# Fitting a minibinder to a PIN family toxin

The target is a putative bacterial toxin of the PIN family, from a toxin-antitoxin system, and the sequence may be just one domain. The surface the binder covers runs from a pocket lined with acidic residues, across exposed helices, to a short strand edged with hydrophobic side chains. The binder, 66 residues long, drapes three helices and their loops over it.

Target sequence: MKIVIDTNVVASAIFFGGQPRKLLELLLERRLEAFVSPEIIEEYHETVHYLQNKYPVKKVAVPLTHIVAACQMIEPETQLHVCRDPDDDKFIECAIDAQCLYIVSGDKDLLSLKRIKDIQVVTVAEFFQRVWNE

Starting binder: NIENLSPKKQARVVYGSRRSRRRPTFAELRGLYLRPFALDGYSLDDPGDRALFERLIAMVRRYLAQ

Modelled complex:
Amino acid sequence: MKIVIDTNVVASAIFFGGQPRKLLELLLERRLEAFVSPEIIEEYHETVHYLQNKYPVKKVAVPLTHIVAACQMIEPETQLHVCRDPDDDKFIECAIDAQCLYIVSGDKDLLSLKRIKDIQVVTVAEFFQRVWNE
Amino acid sequence: NIENLSPKKQARVVYGSRRSRRRPTFAELRGLYLRPFALDGYSLDDPGDRALFERLIAMVRRYLAQ
């Protein structure tokens, strides 16, 4: 199972838990494959750094360093201009170039795209209900 | 009101980040991965932490070889 994970899902897993954390645990157990580009990793670090300063928390069970080390990094070759927020195009570009089946996000702008080529944009809840049979 | 934005958008506003499609150098990617080691309390003197760092560097090297 090849996916791209939106930054806010990663941040939710690290700081707030719930189903986002369960998704990242599957990644760490190597039960799914997550793909990143350098831009995506940079946004992960930026967002986590921001939240660490905003919500002083102790070291968590799912640290960003472990998540990133479990991902596969690719060079993006596809360039698109489809998202209302242009900074979100990188998730779709990565998913296309890595031949992913899903982009997992809670962002309404990303979710409104529903499908690009063979890639579906789903929430974490939709991923567990429709895609991941466990 | 910044509080109404999602966390990634709040971070973007606070840090003034801009999208770049330029291919990063090895040094830039290595610097990116050292930041979490400084923030998360990892040490390259610890063998487990060193193995984790070496996996990150191997990932970057595979990327740059593409």

Every structure and binding outcome here comes from a structure prediction model, and nothing has been measured in an assay. Each design makes two swaps in the running best and is compared with it. Swapped residues always belong to the binder.

## The acidic pocket and its neighboring helix

The first design changes Lys8 to Ser and Phe37 to Ile. Computed binding goes down. In the starting binder, Lys8 of helix 1 forms salt bridges with the target's Asp6, Asp88 and Asp107, while Phe37 of helix 2 only grazes the target's Thr65. The model cannot place this design reliably, but a short, neutral serine seems a poor substitute for a long, positive side chain among carboxylates.

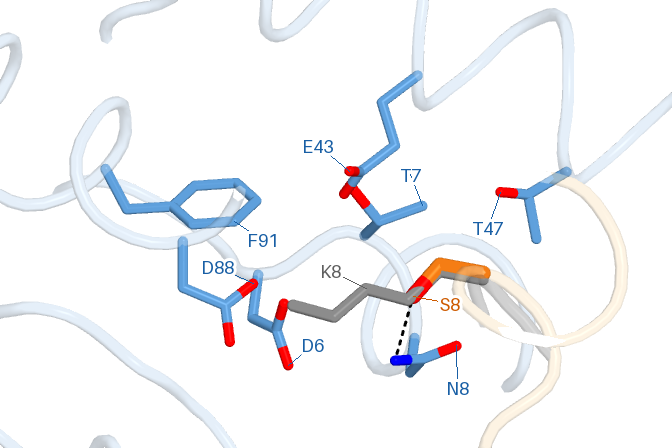
Lys8 to Ser near the target's Asp6, Asn8 and Asp88, with the old side chain gray, the new one orange and target residues blue. Each close-up shows one of several predicted models, with close polar atoms joined by dashes; the discussion ignores those that don't recur across predictions.

With Tyr15 to Ala and Ser17 to His, the binder is less likely to bind, by the model. Tyr15 normally lies against the target's Glu46, His49 and Tyr50 and hydrogen bonds to its His49 and Asn53. The binder's Ser17 hydrogen bonds to that same Glu46. No dependable pose emerges, though alanine plainly lacks both the ring and the hydroxyl.

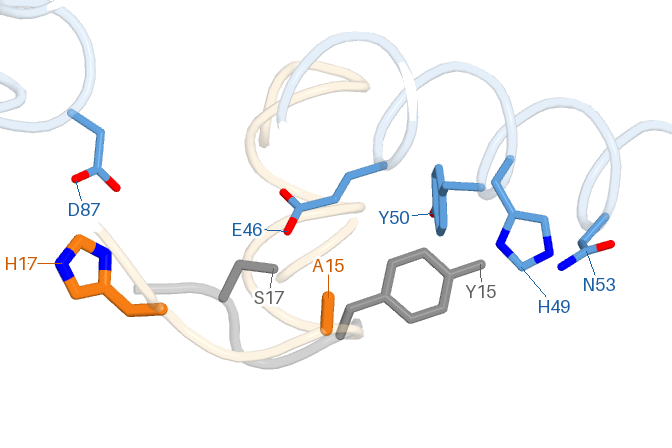
Tyr15 to Ala and Ser17 to His beside the target's Glu46, His49, Tyr50 and Asn53.

## The surface around the target's Thr65 and Val68

Next come Tyr42 to Phe and Leu52 to Glu, a pair computed to be strongly unfavorable. Tyr42, in a loop, hardly meets the target, whereas Leu52 of helix 3 rests on the target's Thr65 and His66. The new placement is uncertain, but putting a charge where leucine packs is a plausible cost.

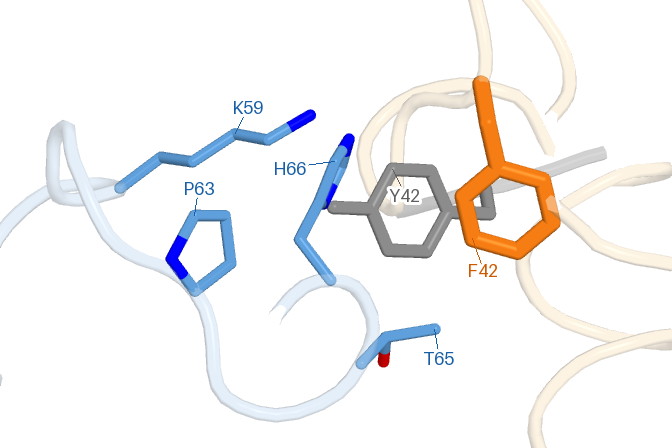
Tyr42 to Phe, overlaid on the earlier pose, near the target's Pro63, Thr65 and His66.

Swapping Phe37 to Ser and Met59 to His lowers computed binding. Met59 of helix 3 sits on the target's Val68 and Met73, a greasy patch that may suit a polar ring poorly. Serine also removes hydrophobic bulk from helix 2. Without a trustworthy pose, both explanations remain guesses.

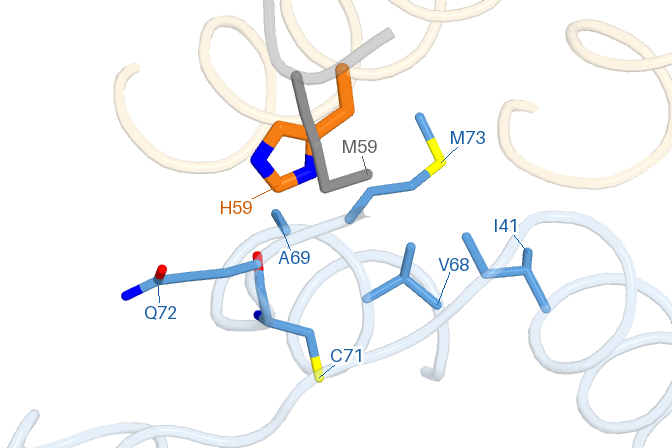
Met59 to His near the target's Val68, Ala69 and Met73.

The design with Leu32 to His and Asp40 to Glu is computed to be unfavorable. Both sit in helix 2, where Leu32 leans on the target's His45 and Asp40 just brushes its Gln52. Histidine may pack less well than leucine, but the model again settles on no clear arrangement.

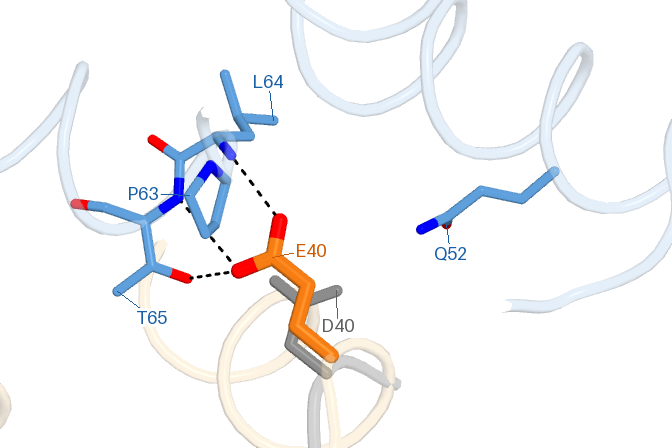
Asp40 to Glu near the target's Gln52, Pro63, Leu64 and Thr65.

Tyr33 to Met and Pro36 to Asn follow, also in helix 2, and computed binding goes up sharply. Met33 keeps the tyrosine's contacts with the target's Ile41 and Val68. Where proline scarcely touched, Asn36 packs against the target's His45 and Leu64 and hydrogen bonds to its Thr65. Nearby, the binder's Leu39 reaches the target's His49, and its Asp40 bonds to the backbone of the target's Leu64. Proline cannot donate a backbone hydrogen bond, so removing it may let the helix seat better, though neither swap is tested alone. Both carry forward into the new running best.

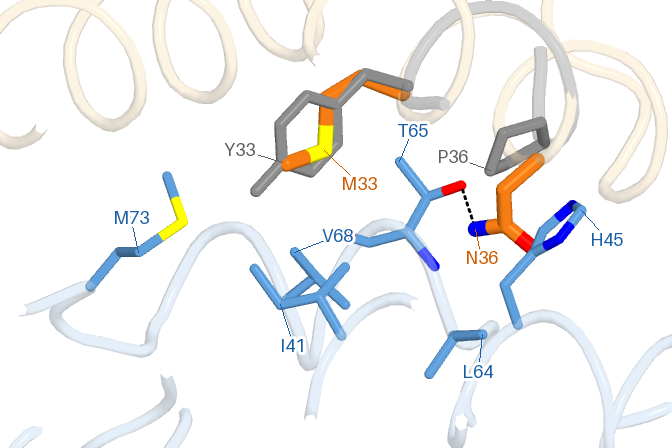
Tyr33 to Met and Pro36 to Asn among the target's Ile41, His45, Leu64, Thr65 and Val68.

## The target's Tyr50 and Pro63 regions

Changing Gln10 to Trp and Tyr15 to Thr makes the design less likely to bind, by the model. Gln10 and Tyr15 both pack on the target's Tyr50, and hydrogen bond to its Tyr50 and Asn53 respectively. Neither replacement holds a lasting contact, and the binder's Lys8 loses its salt bridge to the target's Asp6. Helix 1 appears to loosen.

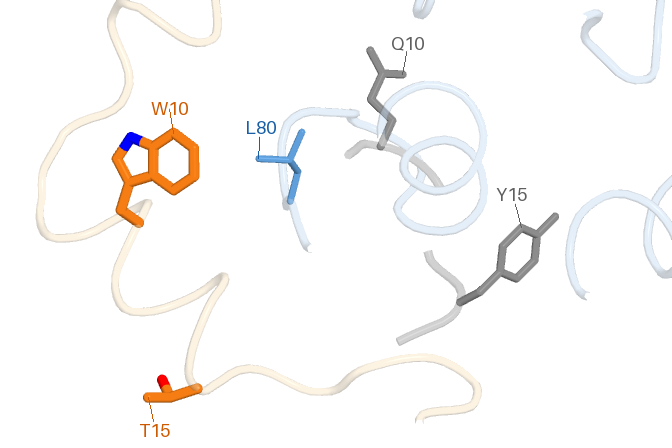
Gln10 to Trp and Tyr15 to Thr, with the earlier binder overlaid on the new pose and the target's Leu80 drawn.

Phe37 to Ile returns, now with Tyr42 to Lys, and the design is more likely to bind, by the model. Ile37 packs on the target's Thr65, which phenylalanine only skimmed. Lys42 gives up the packing on the target's Pro63, Thr65 and His66 that tyrosine had acquired, and Asn36 loses its hydrogen bond, while the binder's Leu29 gains the target's Pro38. These mixed changes do not clearly explain the gain. Both swaps join the running best. Since Ile37 is acceptable here, Ser8 looks the likelier liability in the first design.

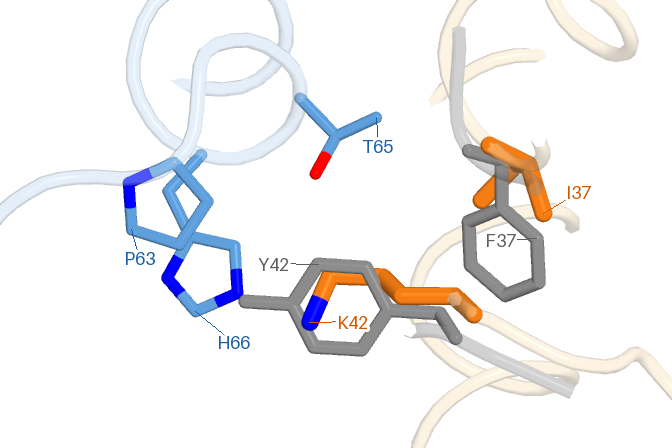
Tyr42 to Lys and Phe37 to Ile beside the target's Pro63, Thr65 and His66.

## The binder's arginine-rich loop

Arg19 to Glu, together with Arg35 to Ser, sends computed binding down. Arg19 forms salt bridges with the target's Glu39 and Glu93. Glu19 finds the target's Lys90 but sits close to its Glu39 and Asp87, where repulsion is likely. In helix 2, Ser35 still touches the target's His45 but loses arginine's salt bridge to the target's Glu42.

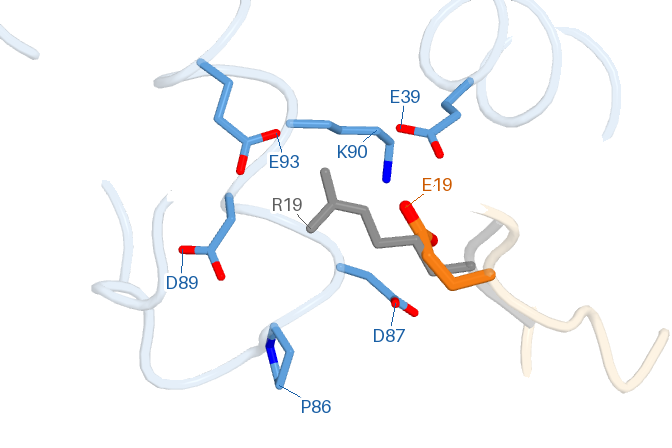
Arg19 to Glu among the target's Glu39, Asp87, Lys90 and Glu93.

Computed binding drops steeply with Arg23 to Tyr and Arg55 to Ser. Tyr23 still packs on the target's Glu75 but cannot form arginine's salt bridge, and the binder's Arg21 loses its own to the target's Glu93. Position 55 in helix 3 is marginal to the interface before and after, so the loop is the likelier cause.

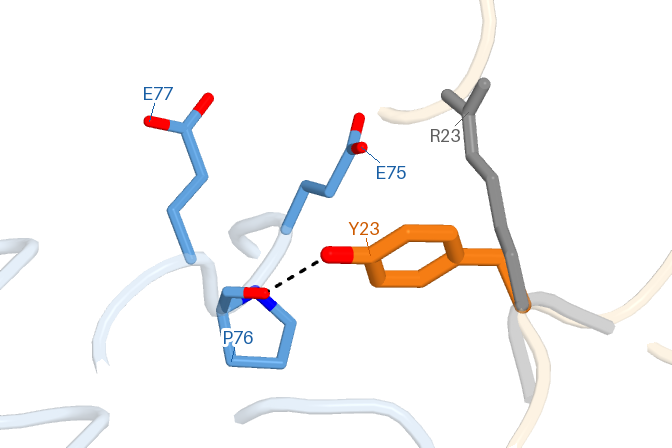
Arg23 to Tyr beside the target's Glu75, Pro76 and Glu77.

The pairing of Arg19 to His and Gln66 to Leu is computed to be unfavorable. Shorter and mostly uncharged, His19 rests on the target's Glu43 and makes neither of arginine's salt bridges. At the binder's tail, Gln66 hydrogen bonds to the backbone of the target's Met73 and Glu75. Leucine has no polar side-chain group to offer and keeps no stable contact.

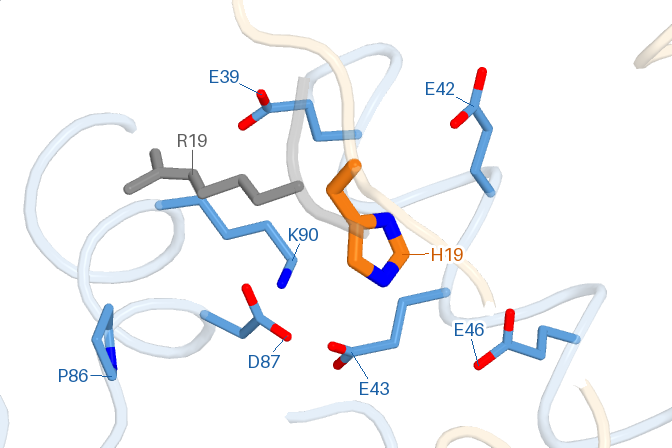
Arg19 to His near the target's Glu39, Glu43, Asp87 and Lys90.

## The packing faces of helices 2 and 3

With Lys9 to Asn and Leu32 to Glu, the binder is much less likely to bind, by the model. Leu32 covers the target's Ile41, Glu42 and His45. Glu32 gains a hydrogen bond to that histidine but brings its negative charge up to the target's Glu42, probably a poor trade. Lys9 of helix 1 only skirts the target's aspartates, although its charge may help at a distance.

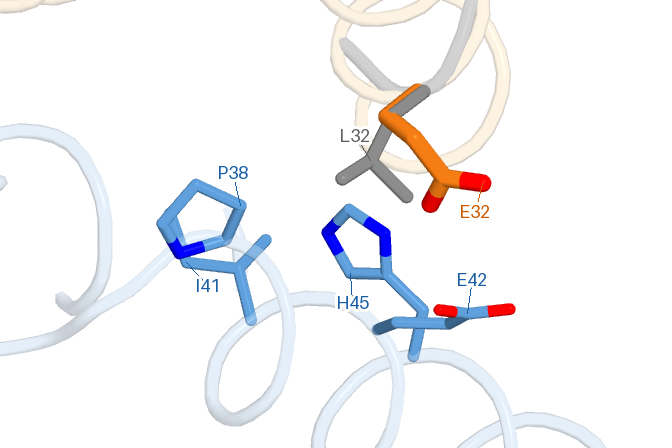
Leu32 to Glu against the target's Ile41, Glu42 and His45.

After Asn36 to Ile and Val60 to Ile, computed binding goes down. The binder adopts a different pose: position 36 leaves the target's His45, and position 60 in helix 3 moves from the target's Met73 to its Pro38, Ile41 and Glu42. With the whole arrangement shifted, local contacts cannot say which swap is responsible.

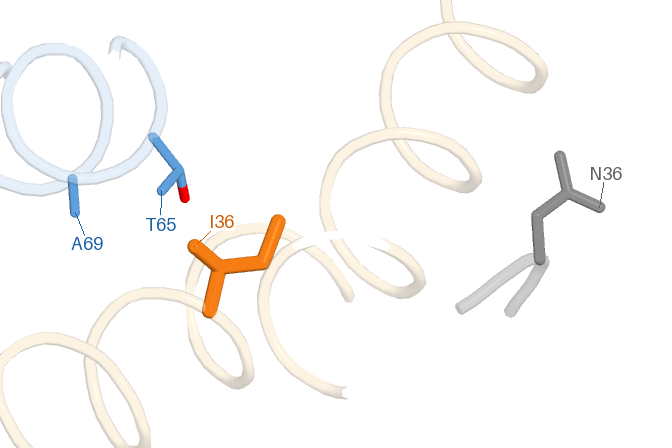
Asn36 to Ile near the target's Thr65 and Ala69, with the earlier binder overlaid on the new pose.

Ala11 to Glu with Leu56 to Gln is computed to be highly unfavorable. Ala11 of helix 1 fits against the target's Glu46 and Tyr50, and the larger, acidic Glu11 retains only Tyr50. Leu56 of helix 3 spans the target's Thr65, Val68 and Ala69, of which polar Gln56 retains only Ala69. The binder's Lys8 also parts from the target's Asp6. Either swap could be disturbing a close fit.

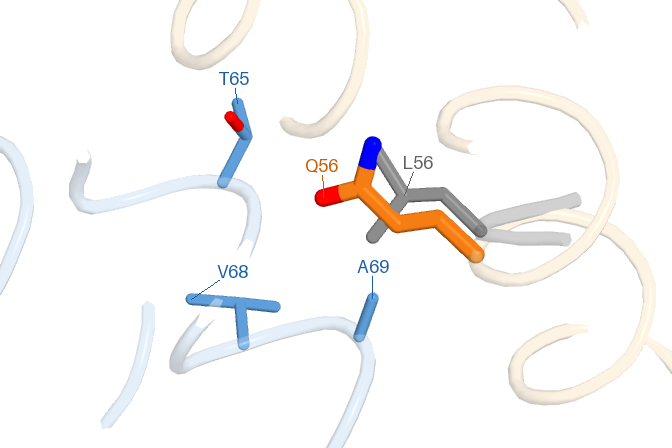
Leu56 to Gln beside the target's Thr65, Val68 and Ala69.

## The binder's tyrosines and the target's strand

Tyr15 to Phe and Ser17 to Thr are conservative swaps, and they lower computed binding. Phe15 keeps the ring's packing but loses the hydrogen bonds to the target's His49 and Asn53, while Thr17 preserves the bond to the target's Glu46. This points to tyrosine's hydroxyl, although the binder's Ser6 and Lys8 also lose contact with the target's Asn8.

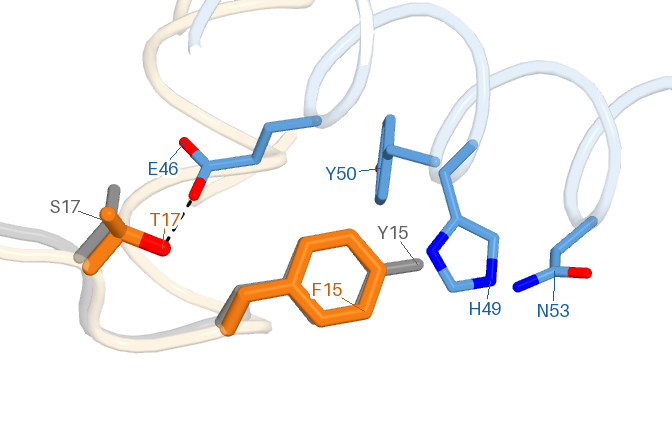
Tyr15 to Phe and Ser17 to Thr beside the target's Glu46, His49, Tyr50 and Asn53.

Swapping Asp40 to Val and Tyr63 to Phe brings computed binding down a long way. In the running best, Asp40 hydrogen bonds to the backbone of the target's Leu64 and Thr65, and to the Thr65 side chain. Valine holds no steady contact there. Tyr63 of helix 3 packs on the target's Pro38, Met73, Ile74 and Glu75 and hydrogen bonds to the last, but Phe63 keeps only Met73. Both swaps remove polar anchors, which may explain the size of the fall.

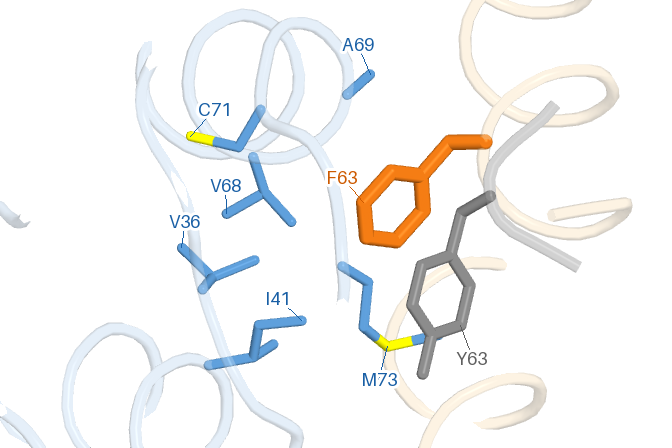
Tyr63 to Phe near the target's Ile41, Val68 and Met73, with the earlier binder overlaid on the new pose.

A design carrying Arg23 to Asn and Lys42 to Thr is far less likely to bind, by the model. Asn23 hydrogen bonds to the target's Glu75 but, like tyrosine earlier, supplies no charge. The binder's Ala11, Tyr15 and Ser17 all lose the target's Glu46. Position 42 stays peripheral, so the missing salt bridge is the stronger suspect.

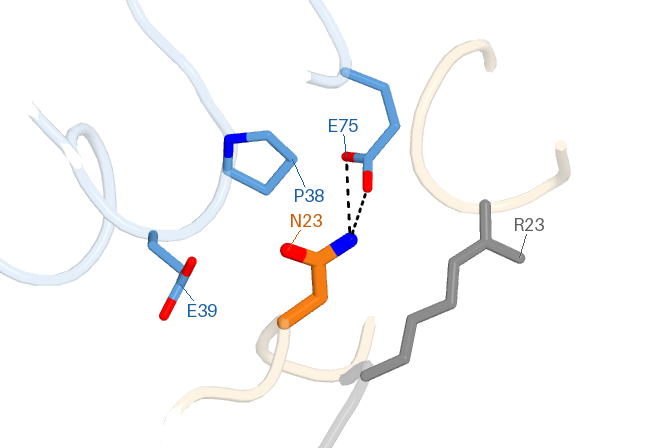
Arg23 to Asn near the target's Pro38, Glu39 and Glu75, with the earlier binder overlaid on the new pose.

Leu32 to Ile and Met59 to Val leave computed binding about level. Ile32 touches the target's Glu42 but no longer its Ile41 or His45. Val59 keeps the target's Met73 and exchanges its Val68 for Ala69, while the binder's Met33 picks up that Val68. Aliphatic side chains seem able to share out this surface in more than one way. The running best stays unchanged.

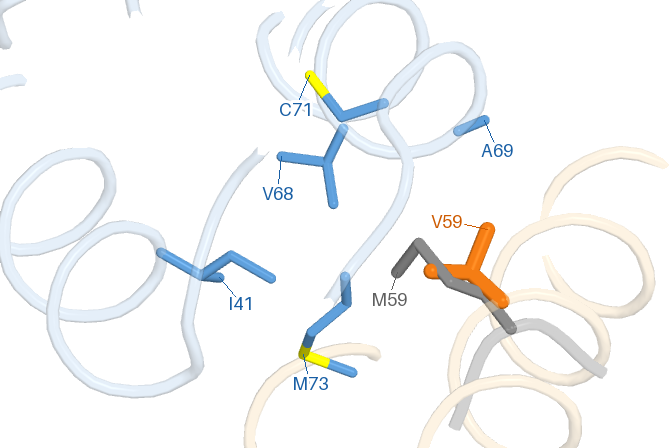
Met59 to Val beside the target's Val68, Ala69 and Met73.

## What this target wants

The best design overall combines Tyr33 to Met, Pro36 to Asn, Phe37 to Ile and Tyr42 to Lys. Its computed binding is far above the starting binder's, and the model is confident of its interface.

Final binder: NIENLSPKKQARVVYGSRRSRRRPTFAELRGLMLRNIALDGKSLDDPGDRALFERLIAMVRRYLAQ

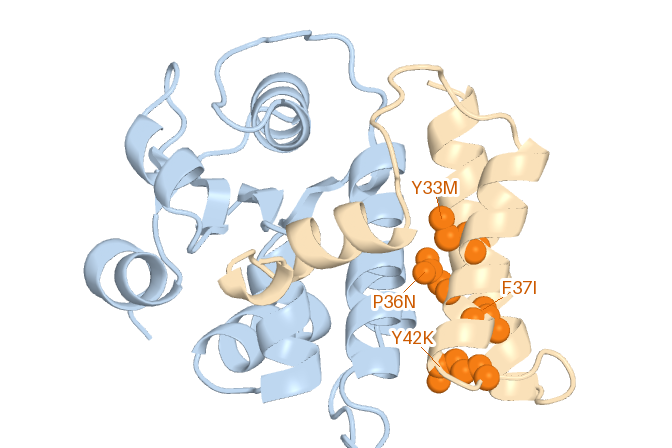
The final complex, with the target pale blue, the binder pale orange and the side chains that differ from the start as orange spheres.

Because swaps come in pairs, preferences at single positions are inferences. The predictions favor long, positive side chains facing the target's acids: the binder's Lys8 at Asp6 and Asp88, its Arg19 at Glu39 and Glu93, and its Arg23 at Glu75. They favor tyrosine at binder positions 15 and 63, where it both packs and hydrogen bonds, a small residue at 11, and Asp40 against the target's backbone at Leu64 and Thr65.

Along binder helices 2 and 3, the predictions favor hydrophobic side chains at 32, 52, 56 and 59, with some freedom of shape at 32 and 59, and the combination of Met33, Asn36, Ile37 and Lys42. They disfavor adding acids beside the target's carboxylates, making those hydrophobic positions polar, and giving up a salt bridge or hydroxyl even when some packing survives.